# Mutating a nanobody against an ABM domain-containing protein from Actinomycetes

Target sequence: MITFVNRFTLTGEAEEFEKAFDSTAAFLRAQPGLIKYTLSRQLDEPTSYINIALWESADALRAALAHPDFGNHAKAMRGLAESQGAVFGPRLSFDAPVAEAA

Starting nanobody, numbered sequentially: EVQLVESGGGLVQPGGSLRLSCAASGRTFSLYYMGWFRQAPGKGRELVASINLGKGTTYYPDSVEGRFTISRDNAKRMVYLQMNSLRAEDTAVYYCAASGNRGTDFLYDYWGQGTQVTVSS

Predicted starting complex, target first:
């Protein structure tokens, strides 16, 4: 299991960016190995976003991002923000063993 | 924009060697990674080598490690793939790819047209 972190700096409007991101995410949700993602907006710098995605494997993530159609699905999002991505393997973790309230 | 042109593909016997070349042109100053992918019929694109153009660090999947070597010549804007001990399973179209993403060799923005490598006795 690996983590894909992608930081975005808006060059366009936030509402348009979020819609475009969701369209790109729809393509990625159809690819094997995507577990979960959360797109978050920086509280004290609203032109900054971060997406944190969990993938089953490095191979699954590479295949999704190298898919010939990925660029077409990501085009609108790329026109609305600059991005910087990085991939991380787990080192230290903690899971609460008891259910917690939301 | 960046354009990538592969060369050096061809027919080779099992156990043989082949060297692929990739010439990059255009706004190459913005590139951080280059890599080689391959695609066999009915399969997806598989990364077989990548190189960080600044640091020179490389990555290989287990299927080719020890057999394939990526290298760069930044002054000539060239990246090479030396393929040794070739097997029938290495038969594929090989694509050069380049990335403007500083933090990862997973995301590639530019792709070449591909060059065929066929390993057959």
């Amino acid at each position: 299991m690996i983590t894909f972190v992608n930081r975005f700096t808006l060059t366009g409007e936030a509402e348009e960016f979020e819609k475009a991101f969701d369209s790109t995410a729809a393509f990625l949700r159809a690819q094997p190995g995507l577990i979960k993602y959360t797109l978050s907006r920086q509280l004290d710098e609203p032109t900054s976003y971060i997406n944190i995605a969990l993938w089953e494997s490095a191979d699954a993530l590479r295949a999704a991002l190298a898919h010939p159609d990925f660029g077409n699905h990501a085009k609108a999002m790329r026109g609305l923000a600059e991005s910087q991505g990085a991939v991380f393997g787990p080192r230290l973790s903690f899971d609460a063993p008891v259910a917690e309230a939301a | 924009e960046v354009q990538l042109v592969e060369s050096g593909g061809g027919l080779v016997q099992p156990g043989g060697s082949l060297r692929l070349s990739c010439a990059a042109s255009g706004r190459t100053f913005s590139l951080y990674y280059m890599g080689w992918f391959r695609q066999a019929p009915g399969k997806g694109r598989e990364l077989v080598a990548s190189i960080n153009l600044g640091k020179g660090t490389t990555y290989y999947p287990d299927s080719v490690e020890g057999r394939f070597t990526i290298s760069r010549d930044n002054a000539k804007r060239m990246v090479y793939l030396q393929m040794n001990s070739l097997r029938a399973e290495d038969t594929a179209v090989y694509y050069c790819a380049a990335s403007g993403n500083r933090g990862t060799d997973f995301l590639y923005d530019y792709w070449g047209q591909g060059t065929q490598v066929t390993v057959s006795s």

All structures and effects on binding described here are computed from predicted models of the interface, and none is measured.

## D105L

What happens when leucine replaces Asp105 in the nanobody's CDR3?

Prediction: The variant ranks far worse than the starting sequence. Asp105 forms a salt bridge and a backbone hydrogen bond with target Arg62, whereas the leucine variant cannot be placed reliably on the target. Leucine is similar in size but uncharged, so the charge pairing probably helps anchor the loop. Asp105 stays.

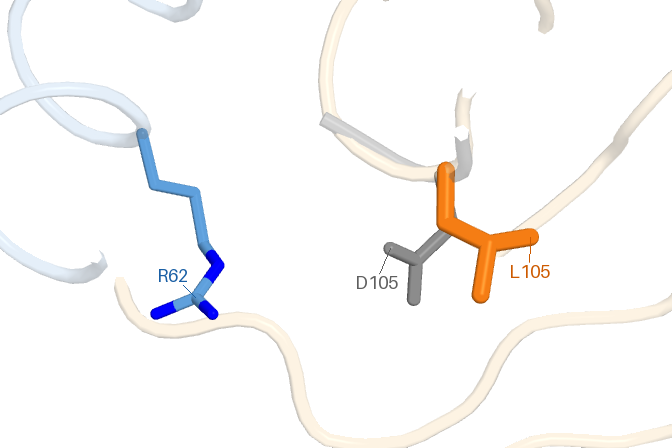
D105L beside target Arg62, with the old side chain in gray, the new one in orange and the target in blue. Throughout, dashed lines are the polar contacts of just the one model drawn; a bond that most other predictions lack is treated as absent in the text.

## Y59L

How does the nanobody respond to Y59L in CDR2?

Prediction: Its ranking is essentially unchanged. Both tyrosine and leucine only graze target Arg62, which suggests that the aromatic ring contributes little here. The parent sequence, meaning the best design so far, keeps Tyr59.

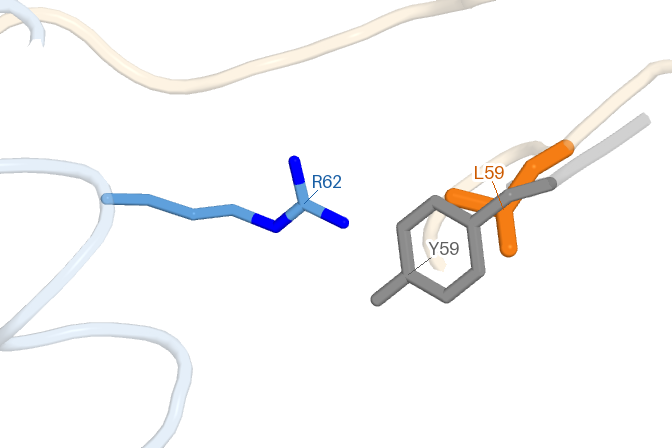
Y59L near target Arg62.

## G100E and L107W

What follows from placing larger side chains at these two CDR3 positions?

Prediction: This pair ranks better. Binder Leu107 lies against target Leu65 and Phe70, and tryptophan keeps those contacts while also reaching Phe4. Its broad ring plausibly covers more of this hydrophobic patch. Binder Gly100 has no lasting contact, while Glu100 brushes the oppositely charged target Arg78. Either mutation could supply the gain, and both enter the parent sequence.

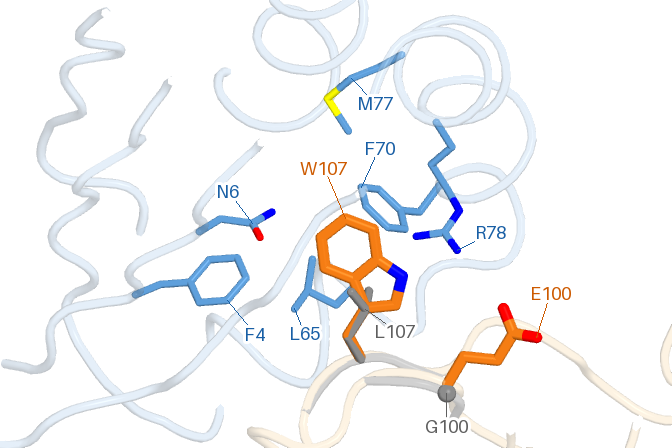
G100E and L107W with target Phe4, Leu65, Phe70 and Arg78.

## T104Y and F106M

How does CDR3 fare with an aromatic ring added at 104 and one removed at 106?

Prediction: It ranks far worse. Binder Tyr104 retains threonine's contacts with target Gly85 and Ala86 and adds Phe4. Like phenylalanine, binder Met106 meets target Ala58, Leu61, Arg62 and Val87, and binder Tyr59 now rests on Arg62.

However, binder Asn101 loses its packing and hydrogen bond with target Gly85, and binder Asp105 loses its backbone hydrogen bond to Arg62. The bulky tyrosine or flexible methionine may shift the loop at the expense of its neighbours. Neither is kept.

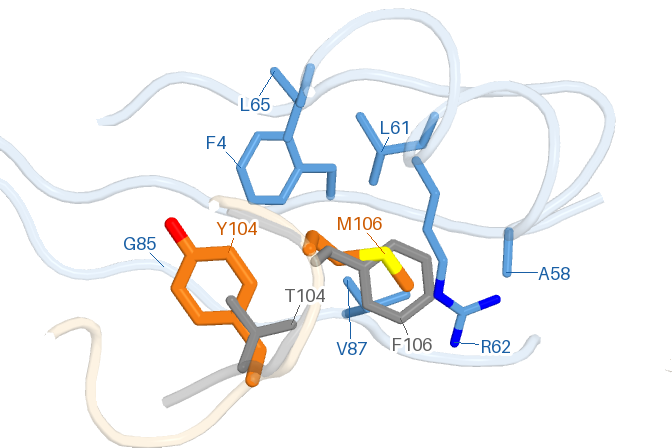
T104Y and F106M among target Phe4, Leu61, Arg62, Gly85 and Val87.

## Y59D and G103I

What is the effect of an acid in CDR2 combined with a branched residue in CDR3?

Prediction: The combination ranks far worse and is dropped. Binder Asp59, like tyrosine, makes only glancing contact with target Arg62. Binder Gly103 skims the target from Gln84 to Ala86. Isoleucine settles against Gln84, but binder Asn101 again loses its hold on target Gly85. The loop may need glycine's small size or backbone freedom, although Y59D could share the blame.

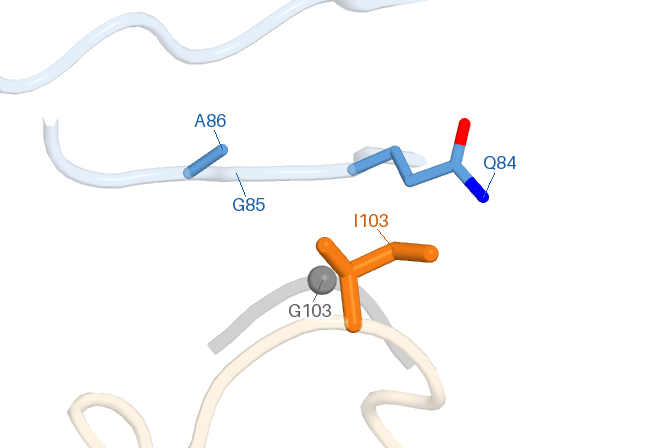
G103I beside target Gln84, Gly85 and Ala86.

## R102N, G103V and F106L

Where do these three CDR3 mutations leave the design?

Prediction: They leave it ranking far worse, with no dependable binding arrangement. In the parent sequence, Arg102 lies on target Gln84, Gly103 passes close by, and Phe106 sits among target Ala58, Leu61, Arg62 and Val87. The mutations shorten one side chain, restrict the backbone and remove a ring, and their effects cannot be separated. All are discarded.

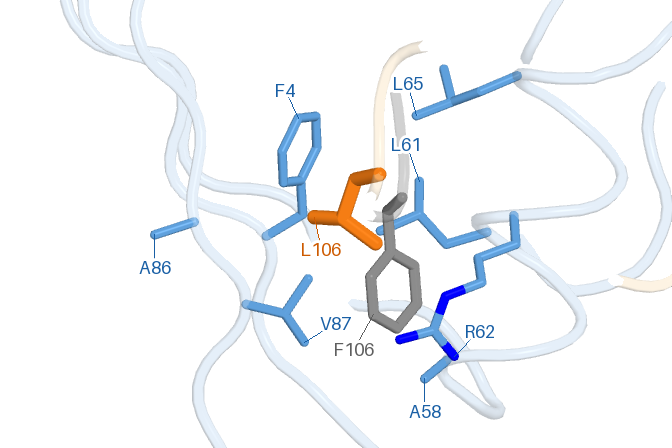
F106L with target Ala58, Leu61, Arg62 and Val87.

## R102Y and F106L

What if F106L comes with tyrosine at 102, and Gly103 is left alone?

Prediction: This variant also ranks far worse. Its position on the target is uncertain, so no new contacts can be read. It gives up the arginine lying on target Gln84 and the phenylalanine beside target Leu61 and Val87. Keeping glycine is evidently not enough, and the parent sequence stands.

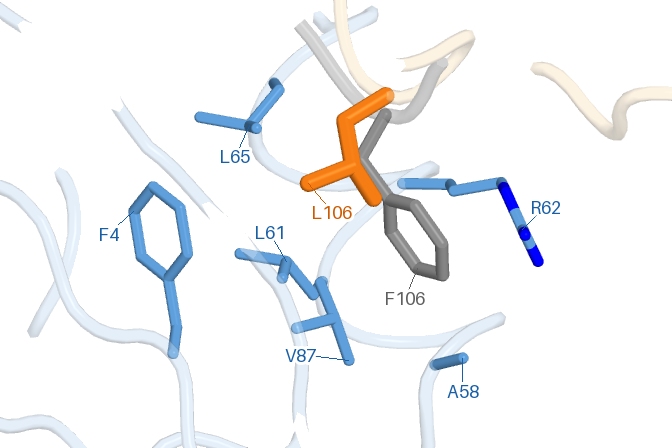
F106L near target Phe4, Leu61, Leu65 and Val87.

## N101D

What does exchanging an amide for an acid at CDR3 position 101 do?

Prediction: The design ranks better. Binder Asn101 rests on target Gly85 and hydrogen-bonds to its backbone. Aspartate keeps that bond, adds one to target Ser83 and lies against Gln84.

Nearby, binder Arg102 gains a salt bridge with target Glu82 and a backbone-to-backbone hydrogen bond with Ser83, while binder Glu100 settles on target Arg78. Binder Thr104 and Trp107 let go of target Ala86 and Phe4, respectively. Aspartate has nearly asparagine's shape but is a stronger hydrogen-bond acceptor, and it seems to seat the loop more closely along the target strand. N101D is carried forward.

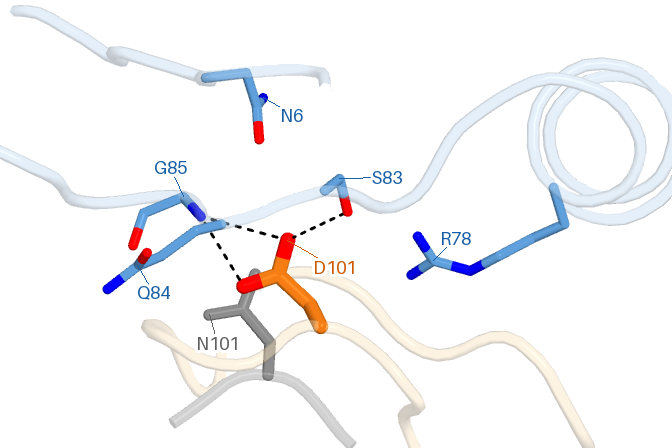
N101D with target Asn6, Arg78, Ser83, Gln84 and Gly85.

## R102N

How does R102N behave on its own in the updated parent sequence?

Prediction: It ranks worse. Binder Arg102 pairs with target Glu82, bonds to the Ser83 backbone and lies along Gln84. Asparagine keeps only faint contact with Ser83 and Gln84. Because this mutation comes alone, it gives direct evidence for arginine, whose reach and positive charge probably both matter. Arg102 is retained.

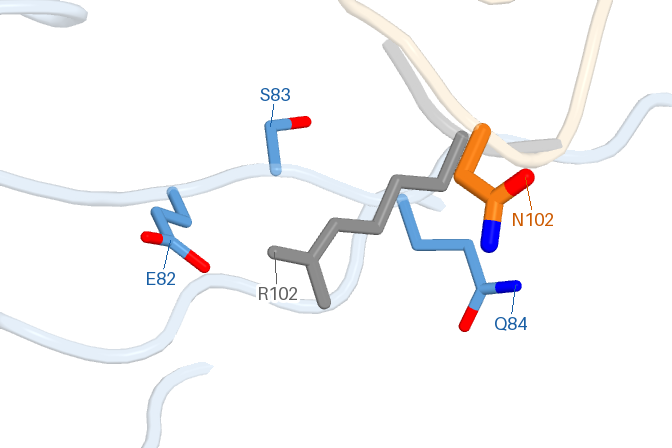
R102N beside target Glu82, Ser83 and Gln84.

## Y59V and R102H

What comes of histidine at CDR3 position 102 together with valine in CDR2?

Prediction: The result ranks far worse. Binder His102 makes a backbone-to-backbone hydrogen bond with target Gly85, replacing arginine's contacts with Glu82, Ser83 and Gln84. Binder Glu100 stops packing against target Arg78, and binder Val59 loses tyrosine's slight touch on target Arg62. Shorter and mostly neutral, histidine is probably a poor partner for Glu82, though Y59V may add to the loss. Neither mutation is adopted.

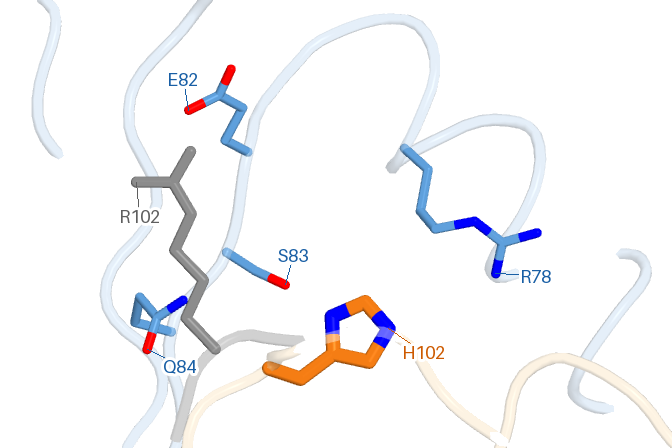
R102H with target Arg78, Glu82, Ser83 and Gln84.

## D105G and F106M

How does the design rank with glycine and methionine at these adjacent CDR3 positions?

Prediction: Far worse than the parent sequence, which is kept. No trustworthy complex emerges. Glycine removes the acid that pairs with target Arg62, and methionine replaces the rigid ring lying against that arginine, Leu61 and Val87. In light of D105L, the missing charge could be explanation enough, but methionine may contribute.

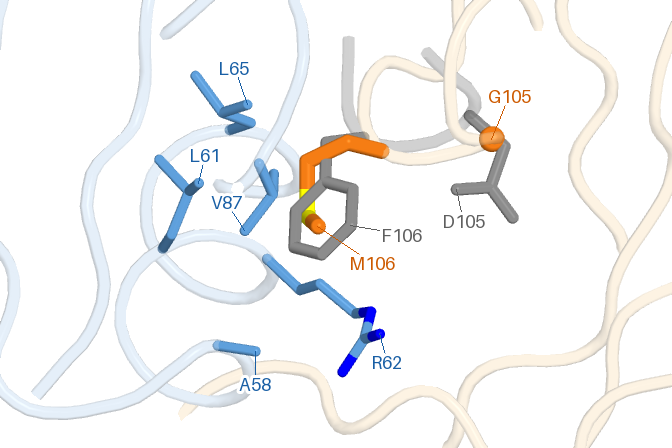
D105G and F106M with target Leu61, Arg62 and Val87.

## S99E and D101L

What happens when CDR3 gains an acid at 99 and loses one at 101?

Prediction: The variant ranks far worse and is set aside. Its docking is unresolved. Binder Ser99 only brushes target Arg78, while binder Asp101 hydrogen-bonds to target Ser83 and the Gly85 backbone. A leucine side chain cannot make these bonds, and that is a likely cost. Glu99 might also disfavour the loop's shape by crowding another negative charge beside binder Glu100.

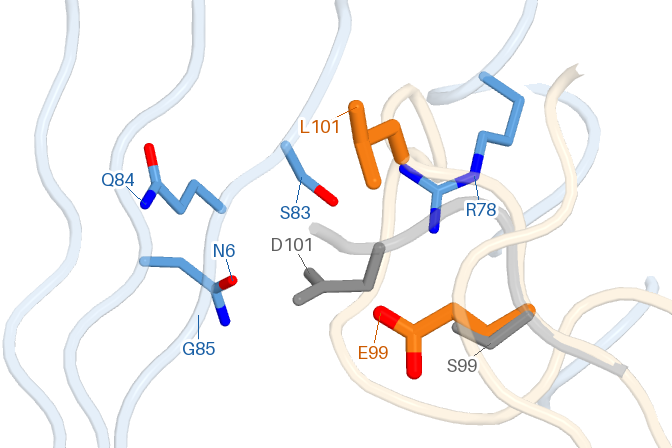
S99E and D101L, laid onto the parent's pose, with target Arg78, Ser83, Gln84 and Gly85.

## T104S, F106L and W107L

What is the outcome of making three CDR3 side chains smaller?

Prediction: The trimmed loop ranks far worse. In the parent sequence, Trp107 now spans target Asn6, Phe8, Phe70, Met77 and Arg78, and leucine keeps only Phe70. Binder Leu106 still meets target Leu61, Arg62 and Val87, trading Ala58 for Phe4. Binder Ser104 loosens threonine's contact with target Gly85.

Although binder Tyr59 gains packing on target Arg62, binder Glu100 loses its packing on Arg78, and binder Asp101 parts from Ser83 and Gln84. The smaller residues probably underfill the interface and unsettle the loop. None is kept.

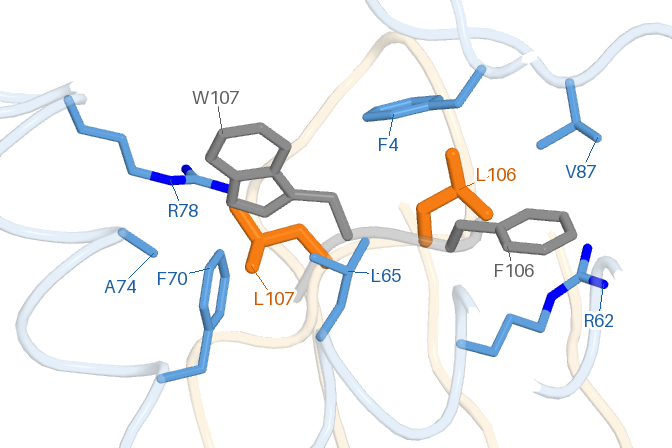
F106L and W107L among target Phe4, Arg62, Phe70, Arg78 and Val87.

## E100Q, F106L and W107L

What if the same two leucines accompany glutamine at 100?

Prediction: Again the ranking is far worse, and this time the model finds no convincing placement. In the parent sequence, Glu100 both packs against target Arg78 and forms a salt bridge with it. Neutral glutamine cannot make that bridge, and both aromatic rings are gone too. Since the leucines also appear in the preceding variant, the loss cannot be pinned on E100Q. The parent sequence is unchanged.

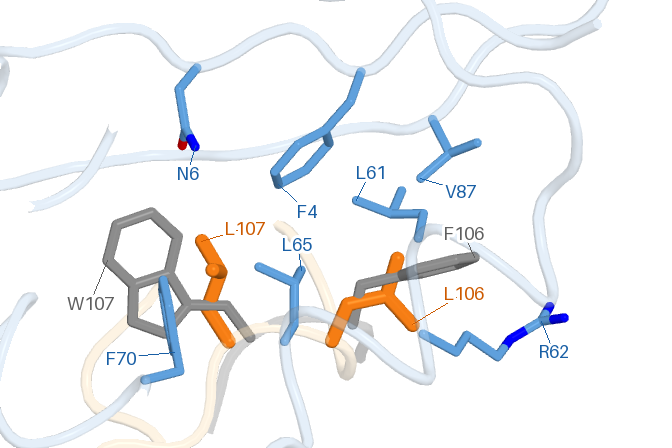
F106L and W107L with target Phe4, Leu61, Arg62, Leu65 and Phe70.

## N52D, G54D and Y108I

How do two aspartates in CDR2 and an isoleucine in CDR3 affect the design?

Prediction: Together they rank better. Binder Tyr108 has no persistent contact, but Ile108 rests on target Ala66 and forms a backbone-to-backbone hydrogen bond with Leu65. A compact side chain may let the loop approach this helix more closely.

Binder Glu1 gains a salt bridge with target Lys75 and binder Asp101 a hydrogen bond to target Asn6, while binder Asp105 loses its backbone bond to Arg62. Binder positions 52 and 54 make no regular contact before or after, so the contacts do not explain any part they play. All three mutations are carried forward.

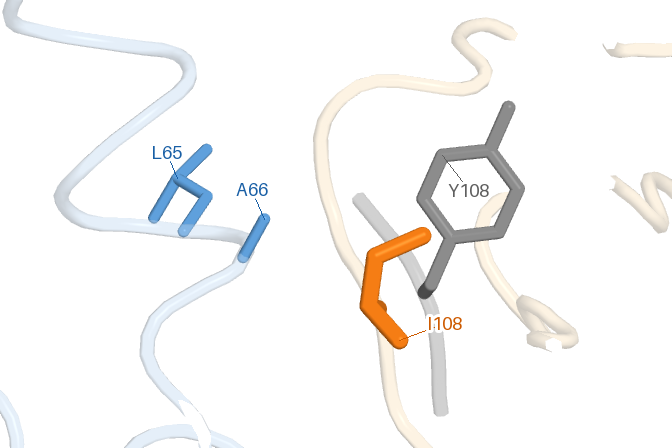
Y108I beside target Leu65 and Ala66.

## G103K, F106I and I108R

What results from two basic residues and an isoleucine in CDR3?

Prediction: This set ranks far worse and yields no reliable complex. Lysine adds bulk where binder Gly103 skims target Gln84 and Gly85. Isoleucine removes the ring against target Leu61, Arg62 and Val87, and arginine puts a long, charged chain where binder Ile108 meets target Ala66. Any of these could disrupt the fit, and none is retained.

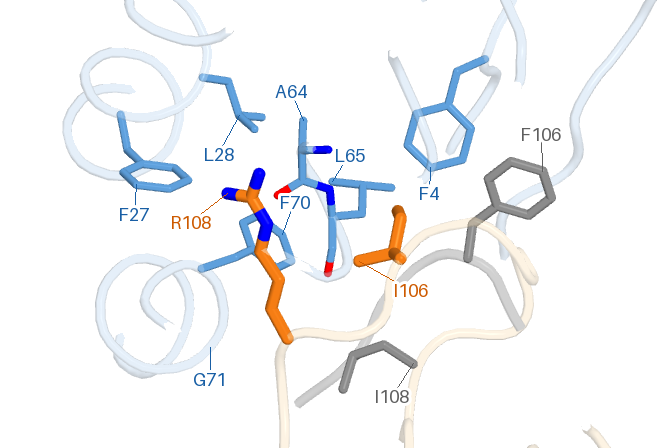
F106I and I108R, laid onto the parent's pose, with target Phe4, Ala64, Leu65 and Phe70.

## The resulting design

The best design carries N52D, G54D, G100E, N101D, L107W and Y108I. It ranks far better than the starting nanobody, and its interface is predicted with confidence.

Its sequence: EVQLVESGGGLVQPGGSLRLSCAASGRTFSLYYMGWFRQAPGKGRELVASIDLDKGTTYYPDSVEGRFTISRDNAKRMVYLQMNSLRAEDTAVYYCAASEDRGTDFWIDYWGQGTQVTVSS

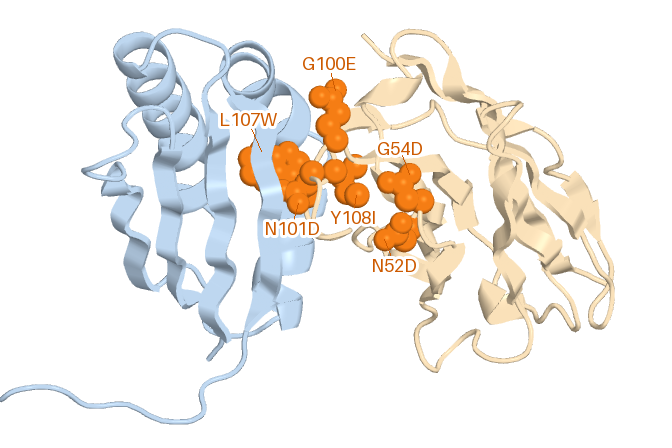
The whole complex, with the target in pale blue, the binder in pale orange and side chains that differ from the start as orange spheres.

## What this target wants from a binder

The predictions favor a CDR3 that combines well-placed charges with aromatic packing. Single mutations give the clearest evidence: binder Asp105 for target Arg62, binder Arg102 for target Glu82, and binder Asp101 to hydrogen-bond along the target strand from Ser83 to Gly85. Binder Glu100 and Asp109 complement target Arg78.

The favored nonpolar residues are binder Phe106 against target Leu61, Arg62 and Val87, binder Trp107 across target Phe8, Phe70, Ala74, Met77 and Arg78, and binder Ile108 on target Ala66. Every variant lacking Phe106 ranks far worse, although these three positions are only ever mutated alongside others. The nanobody's framework adds Phe37 and Trp111 on target Ala66, Arg45 on Pro68, Leu47 on Arg62, and Glu1 paired with Lys75.

The predictions argue against removing the binder's charges at 101, 102 or 105 and, less directly, against shrinking its aromatics at 106 and 107 or replacing Gly103 and Thr104. They favor keeping the loop's hydrogen bonds to the target strand intact, since extra packing at one position can come with larger losses beside it.